# Designing a minibinder against an archaeal PadR regulator

The target is a PadR family transcriptional regulator from Archaea.

Target sequence: MSGTRPIKFRILEILLDGKEYWNYEIVSKIQEEYGMNSAYGRDSINFDIIELASGGMLKDVEQKIDEEGIYKKEFLLHKYVITDFGRSRGSDACLRNL

Starting minibinder: SEKLKEARINDKANNLEFLLKRQSGKYREKIKVVVEFVKDALKNNSESLEELRKYVKEEFLQEAKTKKERRLFEKILQILESN

Modelled complex:
Amino acid sequence: MSGTRPIKFRILEILLDGKEYWNYEIVSKIQEEYGMNSAYGRDSINFDIIELASGGMLKDVEQKIDEEGIYKKEFLLHKYVITDFGRSRGSDACLRNL
Amino acid sequence: SEKLKEARINDKANNLEFLLKRQSGKYREKIKVVVEFVKDALKNNSESLEELRKYVKEEFLQEAKTKKERRLFEKILQILESN
């Protein structure tokens, strides 16, 4: 039915509501939507998030240790929010794909 | 805390390993050398993050000949600079 949007574009779309999300929440949603349920898929999506944050489109606003193993036990969890730059890029990309 | 410091090291090492996994062809060997050195230094606490960033900048980023090489070394720096 629908075409597959590029994953980085979809990540920005998810965060356009301006709310803060943990990386595992974003990853889980993308995994479900794109069928990327492997450990490799999980890590690939998480790396896309890191690239968006490094590009100034997302901001890493909170960290905590993954004590329960929601993502990777004893690794770091990161909470993200979209920036004004990310919002601008996400809105433009969405319009172009229509 | 020591637990948080270890978690940050593990996070960086894992992201570096993933960056290497997605490389193929002629760039993989050069990136592998740098990634393995940085991972080892992080895990053995043999170099500070500042020293590692300086190493990557001076030995590899400044000497990069292609846009692809530059981007790859910039990603290594992004991982080292992440929280």

All structures here are computer models, and every effect on binding is predicted from them rather than measured.

## Helix 1, helix 4 and the C-terminus

The first mutant is A7L/I79W. The binder's A7, in helix 1, rests against the target's I65, while I79, in helix 4, meets the target's F47. The computed result is much weaker binding, with no reliable placement on the target. Either larger side chain could be crowding the interface. The starting design remains the template.

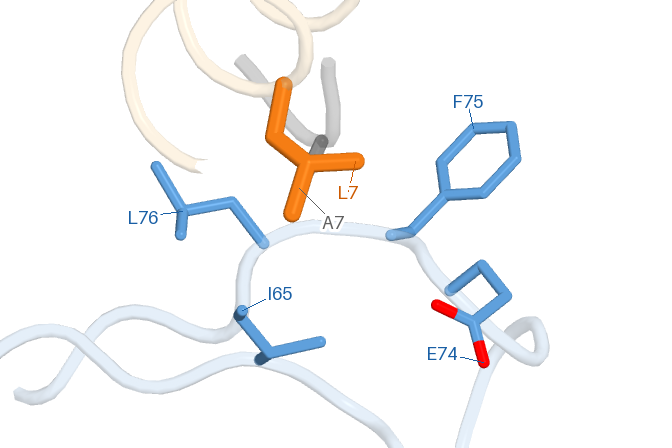
Binder A7L near target I65, E74, F75 and L76, with the old side chain gray, the new one orange and target residues blue. Dashes in these pictures mark polar contacts in a single prediction; the text goes by what most predictions agree on, which may be fewer bonds.

K3E/N83Y alters both ends of the binder, where K3 touches the target's I65 and N83 its Q63. Here's the deal: predicted binding is worse. Y83 extends to the target's L76 and H78, but binder N14 loses its hydrogen bond to target K72. E3 still touches I65, though its negative charge may suit the target's nearby E67 and E74 poorly.

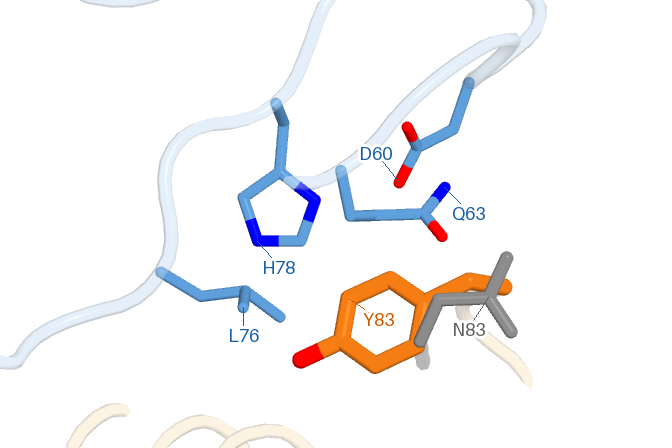
Binder N83Y beside target D60, Q63, L76 and H78.

K75R/Q78N changes helix 4, where K75 forms a salt bridge with the target's E51 and Q78 lies against its S54. Introduced into this binder, the pair is predicted to be neutral. Both interactions survive these conservative swaps, although R75 sits near the target's similarly charged K8. The template stays.

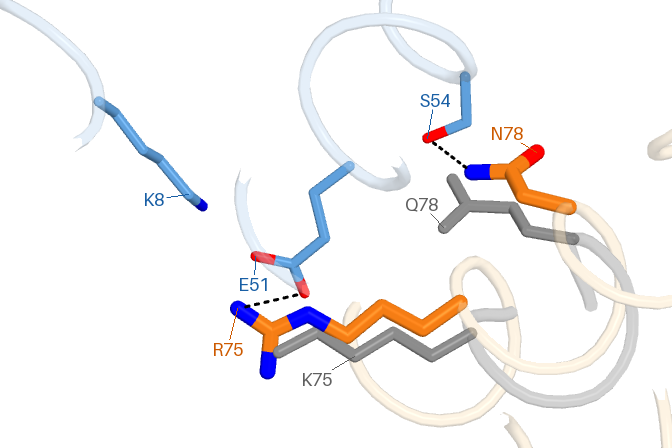
Binder K75R/Q78N with target K8, E51 and S54.

Next is N14W/I79W. Binder N14 hydrogen-bonds to the target's K72 and touches its F75, and I79 contacts its F47. The predicted call is sharply reduced binding, and the model finds no convincing complex. Both mutants containing I79W behave this way, which casts suspicion on that tryptophan without isolating it.

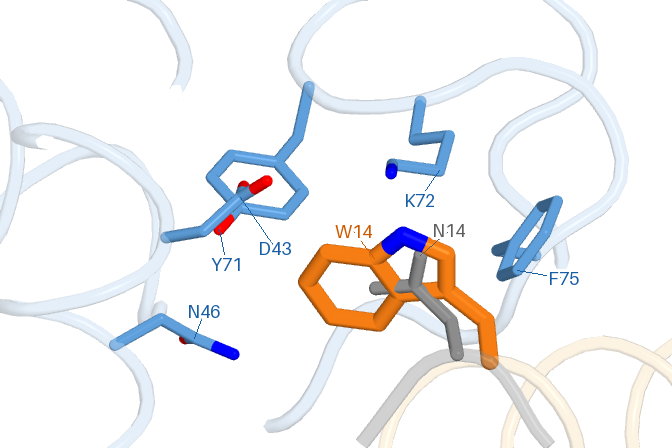
Binder N14W near target D43, N46, Y71, K72 and F75.

N14Q/N83S lengthens the binder residue bonded to target K72 and shortens the one against target Q63. Computed binding is essentially unaltered. Q14 keeps the contact with target F75 but drops the hydrogen bond, and S83 still reaches Q63. That bond therefore looks dispensable.

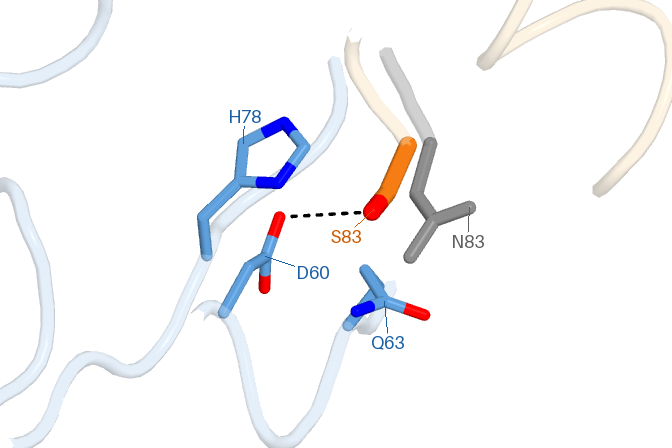
Binder N83S beside target D60, Q63 and H78.

## Along the face of helix 1

K3Y/A7L replaces binder residues that both lean on the target's I65. This variant is expected to bind worse. Both new side chains retain that contact, and Y3 hydrogen-bonds to target E74. However, binder D11 leaves target L76, and binder N14 loses its bond to target K72. The added bulk may be nudging the helix out of position.

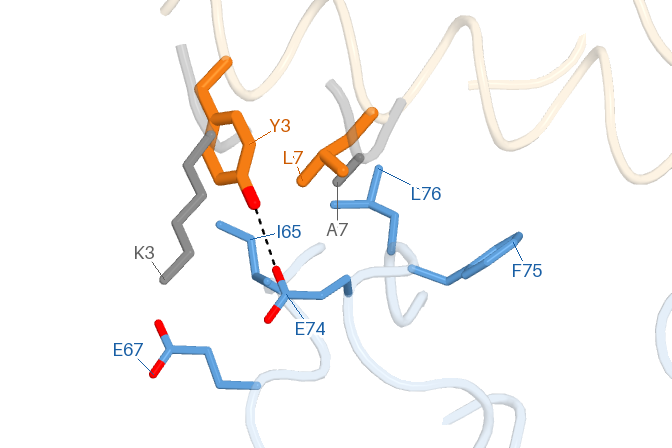
Binder K3Y/A7L with target I65, E67, E74, F75 and L76.

In N15D/F18Y, the outgoing N15 touches the target's I50, and F18 nestles among its Y40, D43, S44 and F47. The pair is a predicted setback. D15 only grazes F47 and I50, while Y18 gives up Y40 and S44. Both substitutions add polarity near hydrophobic target side chains, which plausibly loosens the fit.

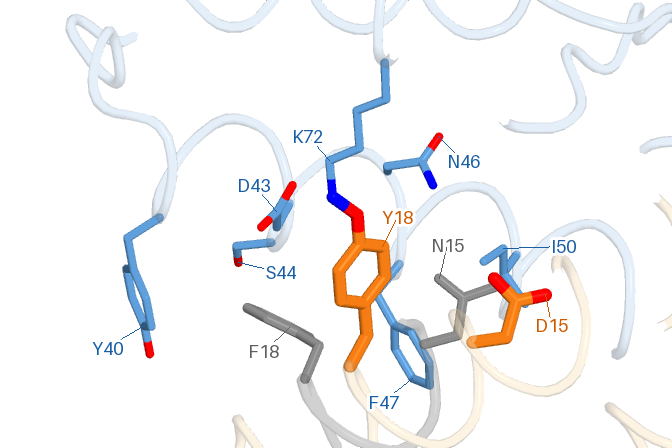
Binder N15D/F18Y with target Y40, D43, S44, N46, F47, I50 and K72.

Now consider K3R/E74K. The binder's K3 touches target I65, while its own E74, in helix 4, has no lasting contact with the target. The prediction is enhanced binding, and this mutant becomes the template. R3 keeps I65 and forms salt bridges with the target's E67 and E74. Elsewhere, binder N83 gains target D60, and binder L19 slips from target F47.

Arginine's long reach and broad charged tip seem well matched to this acidic patch. Binder K74 makes no regular contact, but an indirect contribution remains possible.

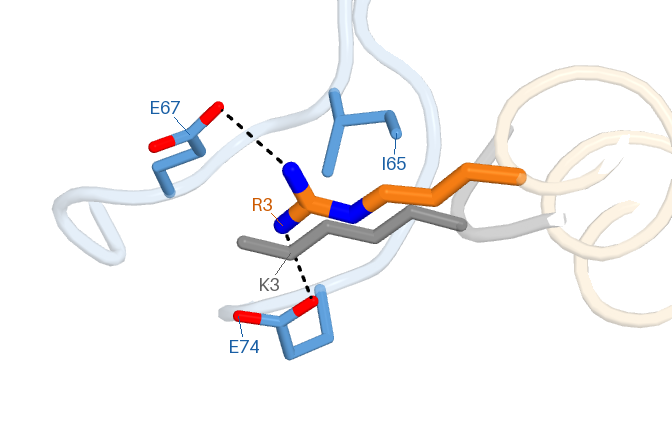
Binder K3R with target I65, E67 and E74.

N14F/N83Q exchanges the binder asparagine at target K72 and F75, along with the one now touching target D60 and Q63. Binding is computed to be tighter, so both substitutions join the template. F14 trades the hydrogen bond for close contact with D43, K72 and F75 on the target. Q83 keeps its predecessor's partners, and binder E81 gains a hydrogen bond to target S54. An aromatic ring against F75 and the greasy stem of K72 is a plausible benefit, though Q83 may share the credit.

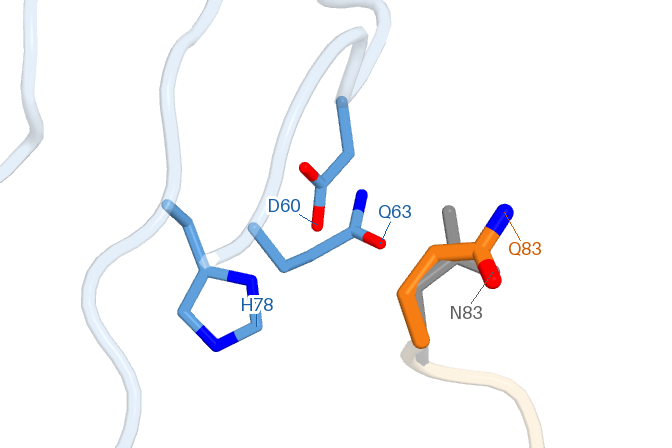
Binder N83Q beside target D60, Q63 and H78.

L4F/A7F puts rings where binder L4 brushes the target's I65 and L76 and A7 sits against them. The model says this variant binds worse. F4 spreads onto target Q63 and K64, F7 reaches target E74 and F75, and binder N10 and D11 gain hydrogen bonds to the target's backbone. Yet binder R3 loses its salt bridge to target E74, and binder K75 leaves target F47. The extra surface apparently comes at the expense of more useful interactions.

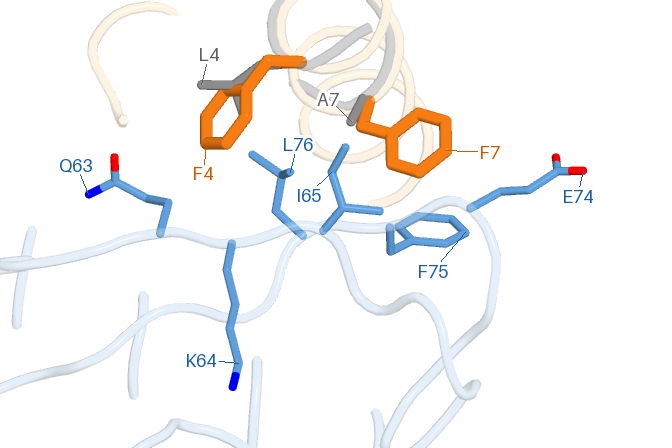
Binder L4F/A7F with target Q63, K64, I65, E74, F75 and L76.

D11R/L19F comes next. Binder D11 touches the target's L76 and hydrogen-bonds to its H78, while L19 only skims its F47. Together the substitutions are a major predicted setback, leaving no trustworthy bound arrangement. Replacing a short acid with a long, positive side chain could disrupt the H78 site, but F19 cannot be cleared of blame.

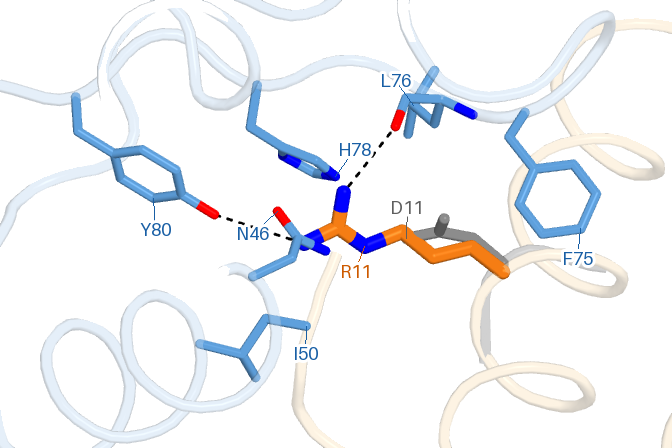
Binder D11R near target N46, I50, F75, L76, H78 and Y80.

## Around the target's F47 and S54

E2Q/K75L changes binder E2, which stays clear of the target, and K75, which touches target F47 and pairs with target E51. The predicted call is no real change, so the template stands. L75 lies against both residues without the salt bridge. Binder L4, N15 and R22 gain contacts, while binder R8 and E81 lose hydrogen bonds. Position 75 does not seem to need a charge.

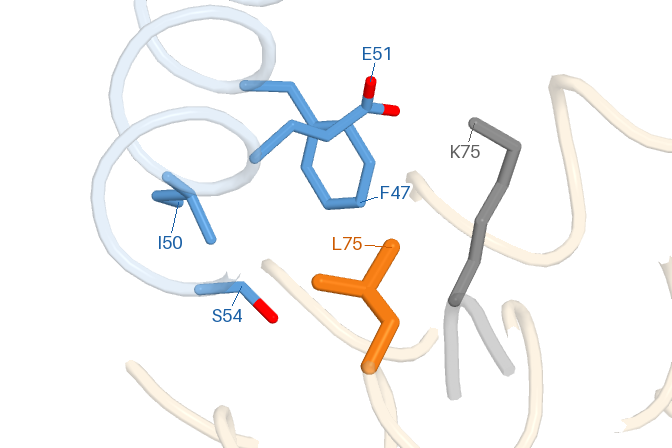
Binder K75L with target F47, I50, E51 and S54.

F18L/R22W involves neighboring turns of helix 1. Binder F18 covers the target's Y40, D43, S44 and F47, and R22 touches Y40. Computed binding is about the same, and neither substitution is kept. L18 retains only D43, but W22 takes over the patch that F18 occupied. One aromatic ring probably compensates for the loss of the other.

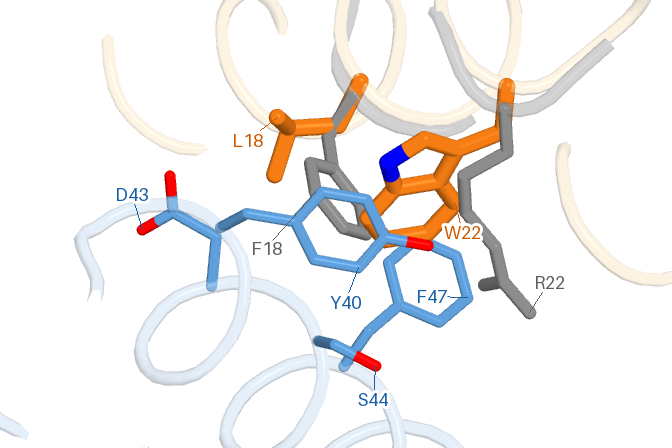
Binder F18L/R22W with target Y40, D43, S44 and F47.

F18H/Q78E replaces that same phenylalanine and the binder glutamine against target S54. Here's how it models: worse binding. H18 keeps the ring's partners, and E78 hydrogen-bonds to S54 as binder E81 stops doing so. The contacts hardly explain the decline, though histidine may cover this patch less favorably because it is more polar.

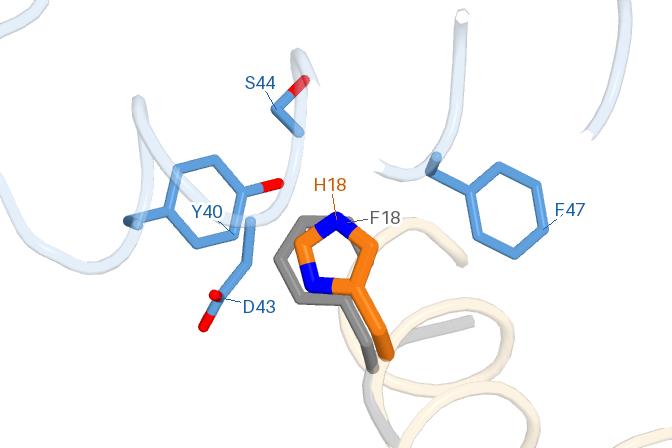
Binder F18H with target Y40, D43, S44 and F47.

A7L/E81D enlarges the binder alanine against target I65 and L76 and shortens the loop residue bonded to target S54. In this binder, the pair is predicted to hurt. L7 gains no new partners, D81 loses hold of the target, and binder R3 and K75 lose contact with target E67 and F47, respectively. Every mutant with a larger residue 7 has fared worse, suggesting limited room, although each carries a second substitution.

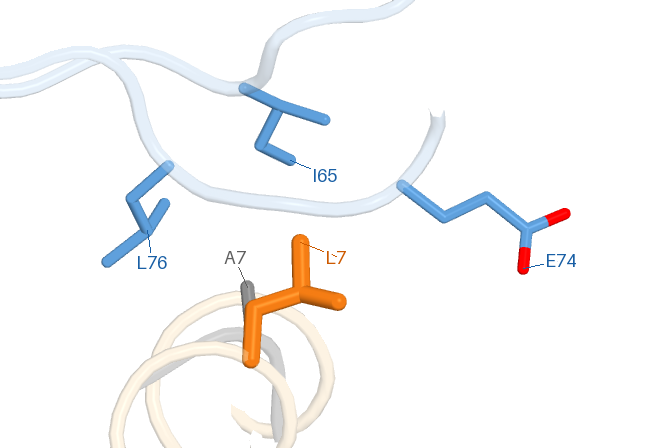
Binder A7L with target I65, E74 and L76.

## The H78 site and the face of helix 4

E2Q/D11E combines the noncontacting binder E2 with D11, which meets the target's L76 and H78. It is predicted to make little difference, and the template stays. E11 shifts from L76 to target F75 but preserves the hydrogen bond to H78. Binder A7 leaves target I65, and binder E81 loses its bond to target S54. Keeping the carboxylate likely matters more at position 11 than its exact reach.

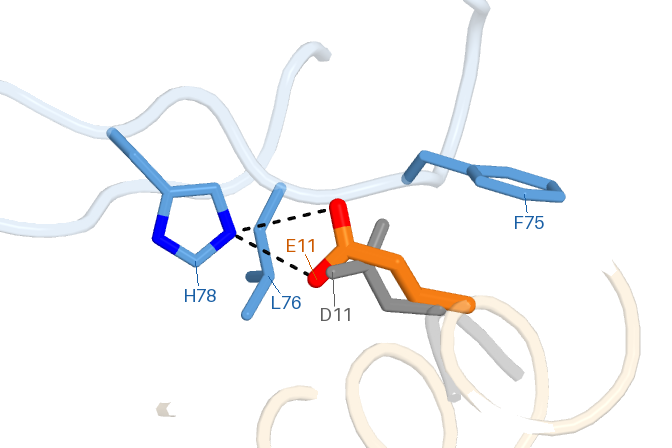
Binder D11E with target F75, L76 and H78.

Y27D/K75L changes Y27, in binder helix 2 and without a regular target partner, and K75, which touches target F47 and pairs with target E51. Computed binding is tighter, making this the new template. L75 now spans the target's F47, I50, E51 and S54, and binder N10 hydrogen-bonds to the backbone of target E74. Binder I79 leaves F47, and binder R8 and E81 lose hydrogen bonds.

Leucine seems to suit the hydrophobic surface around F47 and I50. But K75L was neutral alongside E2Q, so D27 may help indirectly despite making no contact itself.

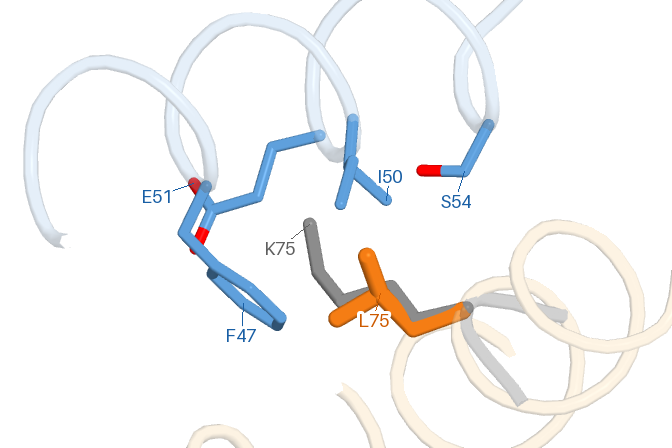
Binder K75L with target F47, I50, E51 and S54, the old binder laid onto the new pose.

N15E/L75M alters binder N15, against target I50, and the new leucine spanning target F47, I50, E51 and S54. This variant is expected to bind about equally well and is not adopted. M75 keeps only F47 and E51, while E15 retains I50 and hydrogen-bonds to target N46. Binder R71 also pairs with E51, so polar gains may offset the reduced packing.

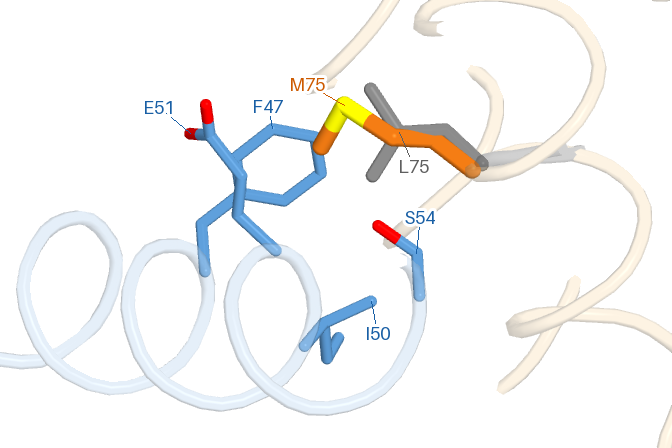
Binder L75M with target F47, I50, E51 and S54.

E63K/Q78K places lysines at E63, away from the target in binder helix 3, and Q78, which lies against target I50, A53 and S54. The predicted call is reduced binding. K63 remains out of contact, and K78 loses I50. Binder I79 regains target F47, but L75 leaves it, and binder A7 and N10 also lose interactions. A charge may fit poorly on this uncharged patch, though K63's role is unresolved.

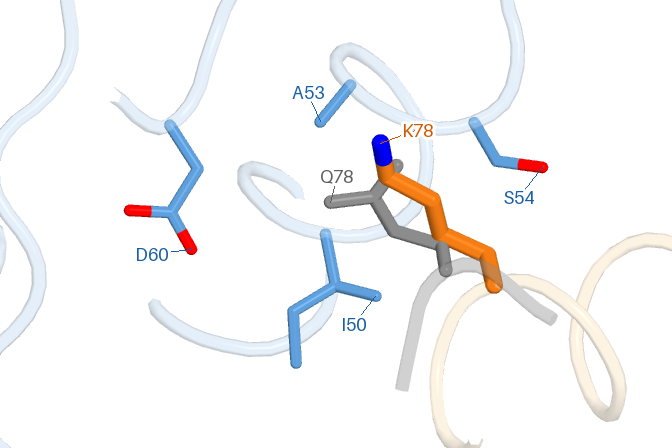
Binder Q78K with target I50, A53, S54 and D60.

## What this target wants

The best design overall carries K3R/N14F/Y27D/E74K/K75L/N83Q. It is predicted to bind far better than the starting minibinder, with a confidently modelled interface.

Final sequence: SERLKEARINDKAFNLEFLLKRQSGKDREKIKVVVEFVKDALKNNSESLEELRKYVKEEFLQEAKTKKERRLFKLILQILESQ

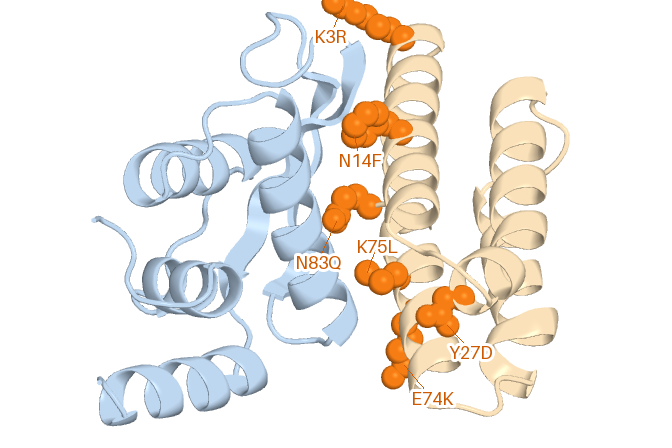
The final complex, with the target pale blue, the binder pale orange and side chains that differ from the start shown as orange spheres.

Substitutions were always tested in pairs, so preferences at single positions are inferences. Along binder helix 1, the predictions favor arginine at 3 for the target's E67 and E74, a small residue at 7 against its I65 and L76, and an acid at 11 to hydrogen-bond with its H78. They favor phenylalanine at 14 against target K72 and F75, and a largely nonpolar ring over target Y40 and F47, supplied by F18 or possibly W22.

On binder helix 4, they favor leucine at 75 across target F47 and I50, at least alongside D27, and an uncharged amide at 78 near target S54. A modest polar residue suits position 83, beside target D60 and Q63.

The modelled results argue against bulk at binder position 7, tryptophan at 79, charge reversal at 3 or 11, more polar rings at 18 and charge at 78. Extra contacts alone do not earn a better prediction, especially when they displace existing ones.